Biochemist: The target is a bacterial DUF2087 domain-containing protein: MDDALKPYLDAESRITRWPTRKMKQDRAPLLAYLAAKFALGTFYNEKQVNELLKQWHTFEDWALLRRELIEQGYLQRNANGQAYWRTPGEKAYQDKEF

The starting nanobody, numbered sequentially along its chain, is: QVQLQESGGGLVQAGGSLRLSCAASGRTSSLYSVGWFRQAPGKEREFVATVNFAHDVRVYADFVKGRFTLSRDNAKNMVYLQMNSLKPEDTAVYYCGAGLGNRILYSSSEYDYWGQGTQVTVSS

Co-folded model of the target and the binder:
Amino acid sequence: MDDALKPYLDAESRITRWPTRKMKQDRAPLLAYLAAKFALGTFYNEKQVNELLKQWHTFEDWALLRRELIEQGYLQRNANGQAYWRTPGEKAYQDKEF
Amino acid sequence: QVQLQESGGGLVQAGGSLRLSCAASGRTSSLYSVGWFRQAPGKEREFVATVNFAHDVRVYADFVKGRFTLSRDNAKNMVYLQMNSLKPEDTAVYYCGAGLGNRILYSSSEYDYWGQGTQVTVSS
């Protein structure tokens, strides 16, 4: 996992580019890396999510990264979009059907 | 000061259902969360489910796999845990806890108040 990320990281451990379609297998490790920057159990509003993502990437596309984190299940958000949280690990799940 | 009282435990056959209740009284306006934990003999208290009231977020332990559902009745200061498709492995004392932190509270150490527990026994 760390080896797959090394081509994407700068000296300050920030993601420097989004993997191309030819390298799409690198997207999941990259999103997992970004998700780990969120504290488990903490609620974030959208501005806070964006600011955290700005800290960990260099290409100014936090909207892409936020959308991918949600769509691929690394972050969750409530119905009104005012709270985001890191998806819990194997020991817990989010009930989305209710 | 907050007081919690669990009810609804009992003996049930495997595959059956129970509904646990957590009644909160006292200064409940300060609470952000109610969570359910369980403890089998000789084991540590295990996270089952929690609800955060500020964001209406419900989180469940993976081992319940859609069998348990949280709900609440704000007018009565009640939180319910509907437990369906019960298995012998669900046998434990179930506790409700209440927390003052506006977070998702996964650890029992994050809860500030606890009830006395209600026994759930699932026979095979």

All structures and binding effects here come from computation rather than experiment.

What do V59A and I104T do to the nanobody?

Structural biologist: The predicted effect is strongly negative. In CDR3, I104 lies against the target's G41, F43 and W85, with a backbone-to-backbone hydrogen bond to G41, while V59 in CDR2 grazes its A92 and Y93. The variant has no reliable placement, perhaps because threonine is small and polar for that aromatic patch.

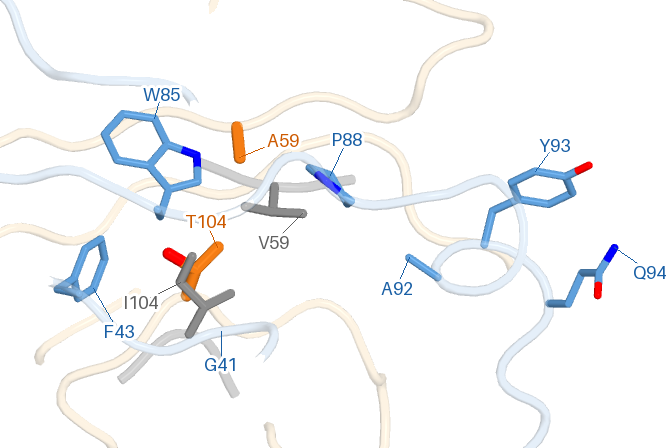
I104T and V59A near target F43, W85 and Y93, with old side chains gray, new ones orange and target residues blue. The close-ups each come from a single predicted structure, whose polar contacts are dashed; the text goes by what most predictions agree on, which may be fewer bonds.

Biochemist: How about N52R with N102V?

Structural biologist: This is expected to be a much weaker binder. N52 in CDR2 rests on the target's F43, which N102 in CDR3 only brushes. Afterwards the binding mode is uncertain; a long, charged arginine may fit poorly there.

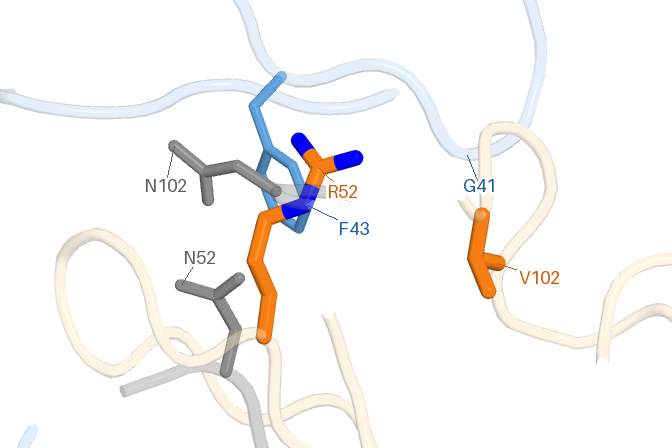
N52R and N102V beside target G41 and F43.

Biochemist: And R103S with I104R?

Structural biologist: The predicted effect is very negative, with no dependable pose. In CDR3, R103 hydrogen-bonds to the backbone of target L40 and touches G41. Serine probably cannot reach as far, and arginine at 104 brings charge to a hydrophobic contact.

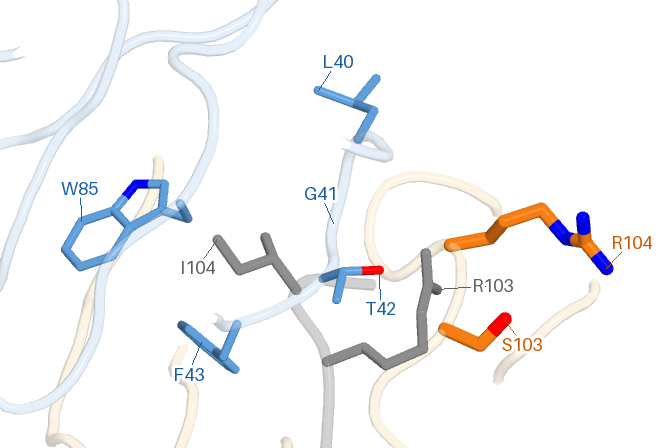
R103S and I104R overlaid on the earlier pose, with target L40, G41, F43 and W85.

Biochemist: What about N102R and I104L?

Structural biologist: That variant is expected to be a weaker binder. Yet L104 keeps isoleucine's hydrogen bond and all three target partners, and R102 skims F43 as asparagine does. The contacts don't explain the loss.

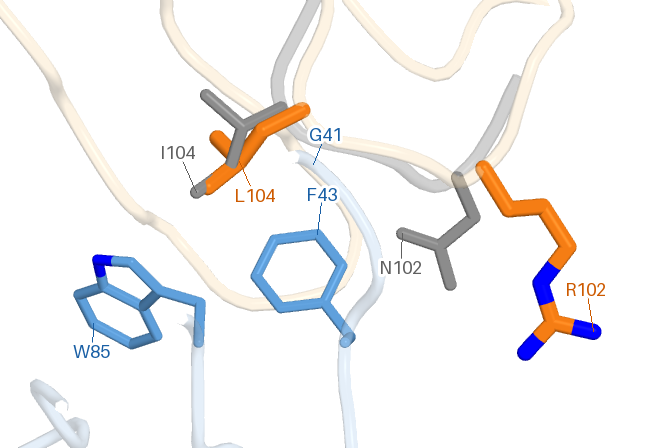
I104L and N102R with target G41, F43 and W85.

Biochemist: Suppose we take V59S and N102L.

Structural biologist: Expect a far weaker binder. Both original residues meet the target only lightly, but the variant cannot be placed with confidence. They might help shape their loops.

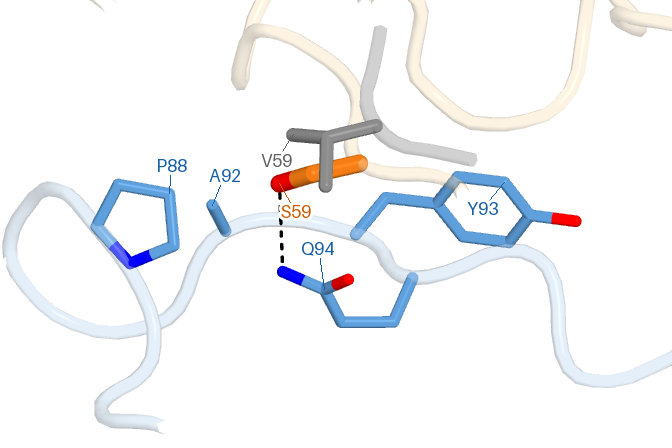
V59S near target A92, Y93 and Q94.

Biochemist: What happens with V57H and Y106M?

Structural biologist: The predicted effect is sharply negative. V57 in CDR2 sits against the target's F43 and W85, and Y106 in CDR3 against its L40 and P88. No convincing complex emerges, possibly because one site gains polarity while the other loses a flat ring.

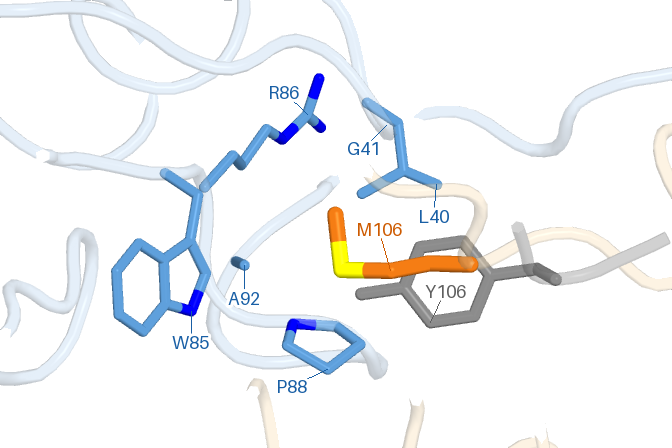
Y106M among target L40, P88 and A92.

Biochemist: And H55F with Y106F?

Structural biologist: The predicted effect is about neutral, so the starting design remains the incumbent. F106 still meets target L40 and P88, suggesting the hydroxyl is dispensable. In CDR2, F55 keeps histidine's contacts with target F43 and A83 but loses its backbone hydrogen bond to N78. The nanobody's framework residue Y60 gains a hydrogen bond to target D95, which may compensate.

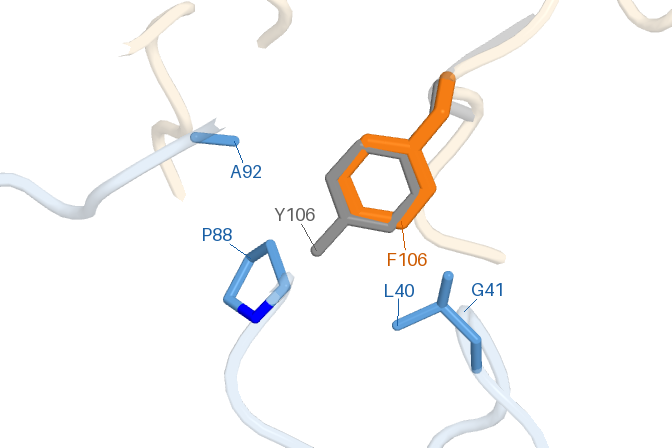
Y106F with target L40, G41, P88 and A92.

Biochemist: How do H55N and I104V fare?

Structural biologist: Together they give what is expected to be a weaker binder. Both retain their partners and hydrogen bonds, but the pose moves: the nanobody's V59 reaches target W85, and its Y106 bonds to the backbone of target R86. The smaller side chains may fill the interface less well despite those additions.

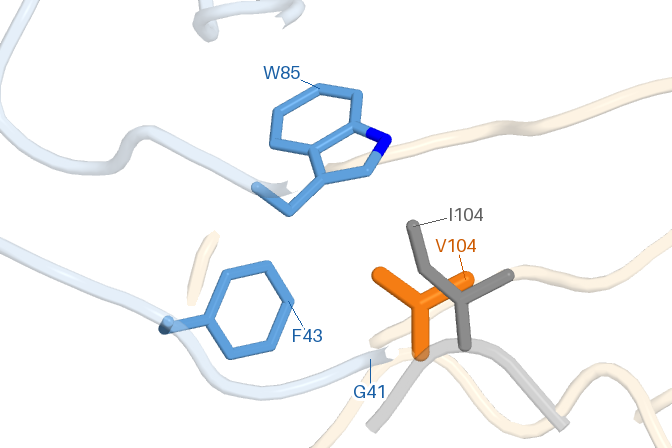
I104V against target G41, F43 and W85.

Biochemist: Take I104M with Y106R.

Structural biologist: The predicted effect is heavily negative, and the pose is unresolved. Flexible methionine replaces a branched side chain at target F43 and W85, and a charge replaces the ring at L40 and P88. Either could undermine CDR3's hydrophobic contacts.

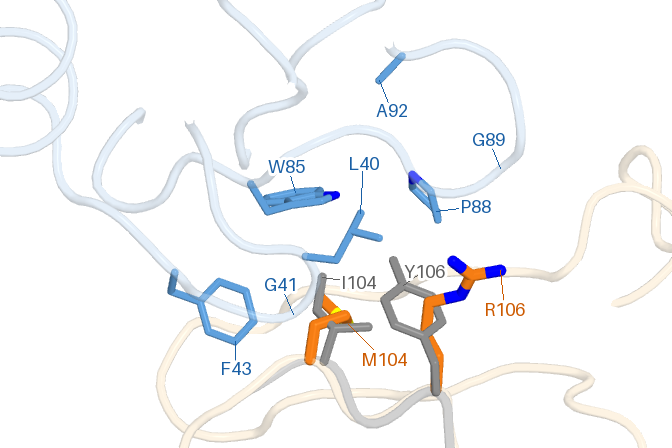
I104M and Y106R with target L40, F43, W85 and P88.

Biochemist: What of N52M and N102F?

Structural biologist: A much weaker binder is expected, with no trustworthy placement. Both asparagines border the target's F43, and larger, greasier residues may crowd that ring.

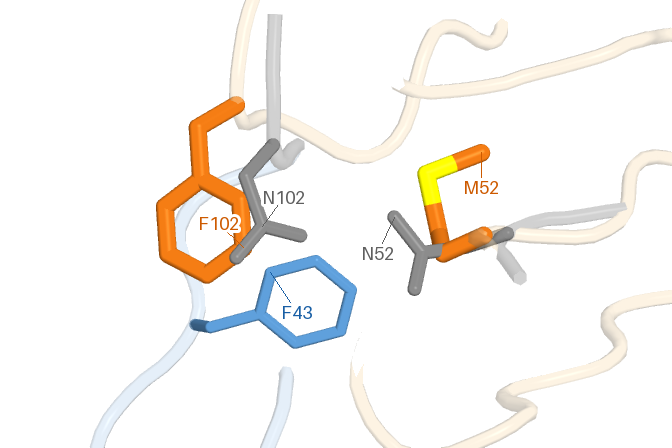
N52M and N102F around target F43.

Biochemist: And V57Y with Y106S?

Structural biologist: Here the predicted effect is strongly negative, leaving the new contacts uncertain. Tyrosine may be too bulky for valine's place at target F43 and W85, while serine offers little surface to L40 and P88.

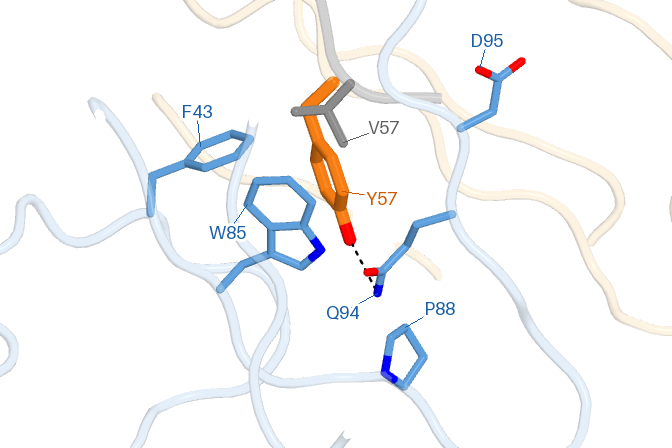
V57Y near target F43, W85 and P88.

Biochemist: What do R58H and I104M give?

Structural biologist: They are expected to make a far weaker binder, again without a settled pose. R58 in CDR2 only skirts the target's Y93, Q94 and D95. Methionine at 104 is a recurring suspect, though histidine also gives up a positive charge near that aspartate.

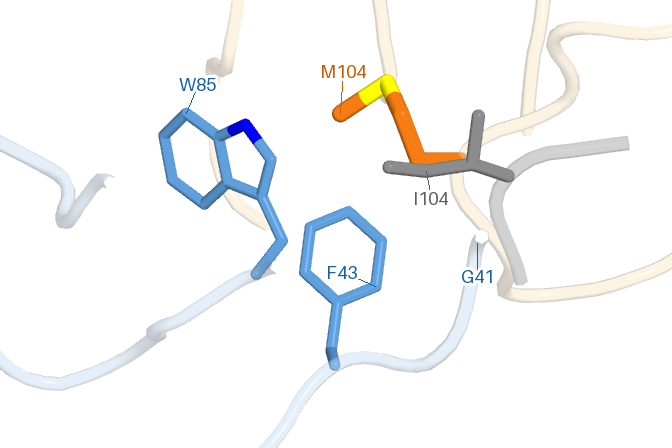
I104M beside target G41, F43 and W85.

Biochemist: How about H55Y with S107L?

Structural biologist: The predicted effect is positive, and this becomes the incumbent. The pose shifts, and Y55 adds target Q82 to F43 and A83 while losing the backbone hydrogen bond to N78. In CDR3, S107 has no stable partner, whereas L107 reaches target D95. Broader contact plausibly helps, but neither edit can be credited separately.

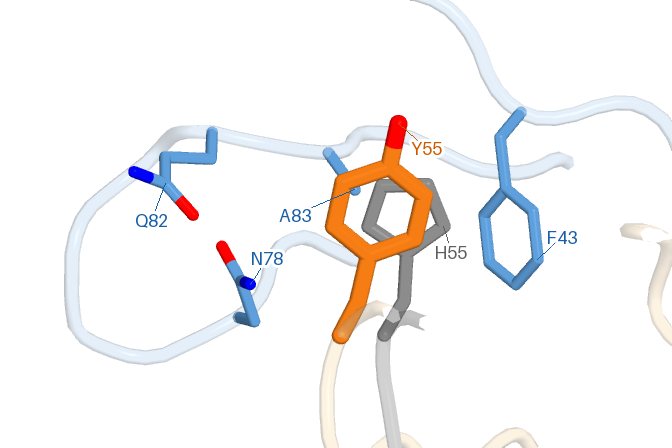
H55Y with target F43, N78, Q82 and A83.

Biochemist: On that background, what do N52I and Y106H do?

Structural biologist: This is expected to be a much weaker binder than the incumbent, and it has no credible pose. The incumbent's Y106 touches target Y93 as well as L40 and P88, and a smaller, more polar ring may serve them poorly. Branched I52 could also disturb the fit at target F43.

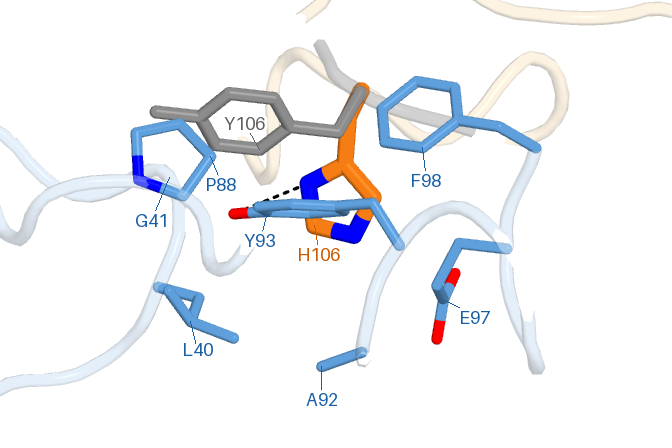
Y106H among target L40, P88 and Y93.

Biochemist: And G101E with I104L?

Structural biologist: That is expected to be a stronger binder, so both edits carry forward into a new incumbent. Position 101 in CDR3 has no lasting target contact before or after, and L104 preserves isoleucine's contacts. The nanobody's L107 now also meets target Y93, hinting at a subtle loop adjustment. Since I104L also appears in a losing variant, leucine itself isn't necessarily an improvement.

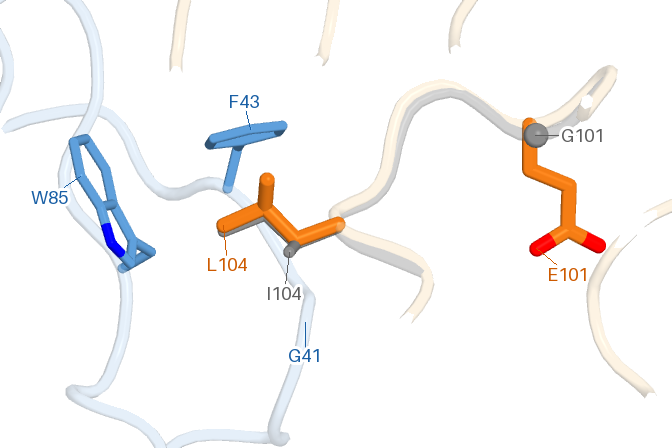
I104L and G101E with target G41, F43 and W85.

Biochemist: What about L104H and Y106I?

Structural biologist: The predicted effect is very negative, and the nanobody's position becomes unclear. Histidine brings polarity to target F43 and W85, and isoleucine probably cannot span L40, P88, A92 and Y93 as tyrosine does.

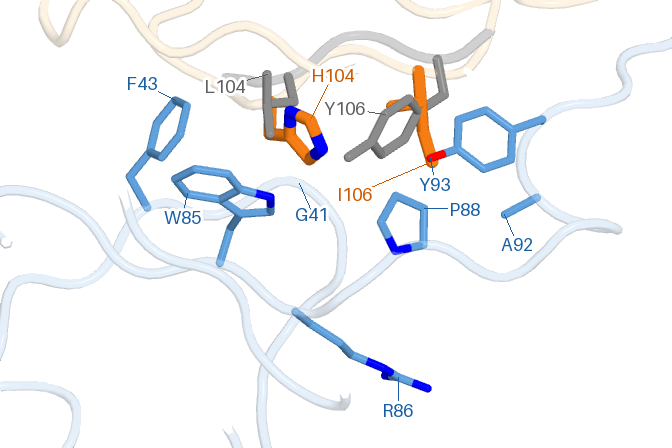
L104H and Y106I with target F43, W85, P88 and Y93.

Biochemist: And R103G with L104M?

Structural biologist: Expect a far weaker binder, with no well-defined complex. Glycine removes the side chain that bonds to target L40 and may loosen the loop, while methionine again replaces a branched residue at F43 and W85.

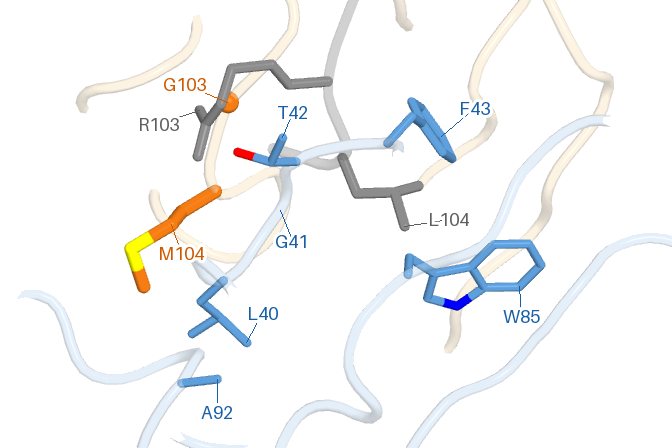
R103G and L104M overlaid on the earlier pose, with target L40, G41, F43 and W85.

Biochemist: Which design comes out best overall?

Structural biologist: The incumbent, carrying H55Y, G101E, I104L and S107L. It is expected to be a much stronger binder than the start, though its modelled interface is only moderately confident.

Its sequence is: QVQLQESGGGLVQAGGSLRLSCAASGRTSSLYSVGWFRQAPGKEREFVATVNFAYDVRVYADFVKGRFTLSRDNAKNMVYLQMNSLKPEDTAVYYCGAGLENRLLYLSSEYDYWGQGTQVTVSS

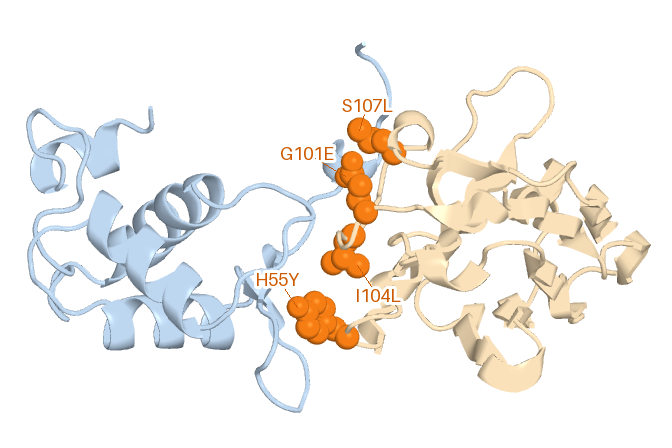
The final complex, with the target pale blue, the binder pale orange and side chains that differ from the start as orange spheres.

Biochemist: So what does this target want from a binder?

Structural biologist: The predictions favor hydrophobic cover for the target's F43 and W85, anchored by hydrogen bonds to its backbone at L40 and G41. On the nanobody, that means arginine at 103, leucine or isoleucine at 104, and compact N52 and V57 alongside. Position 106 suits tyrosine, or apparently phenylalanine, against target L40 and P88.

At the edges, they favor Y55 against target F43, Q82 and A83, together with L107 against Y93 and D95. In the best design, the nanobody's framework F47 also meets that Y93, and its S108 and S109 hydrogen-bond to D95. E101 accompanies a gain without a steady contact of its own.

They disfavor polar, charged or methionine side chains at 104, losing the six-membered ring at 106, enlarging 52 or 57, shortening 103, and replacing even the lightly engaged R58, V59 or N102. Every edit comes paired with another, so these preferences remain inferences.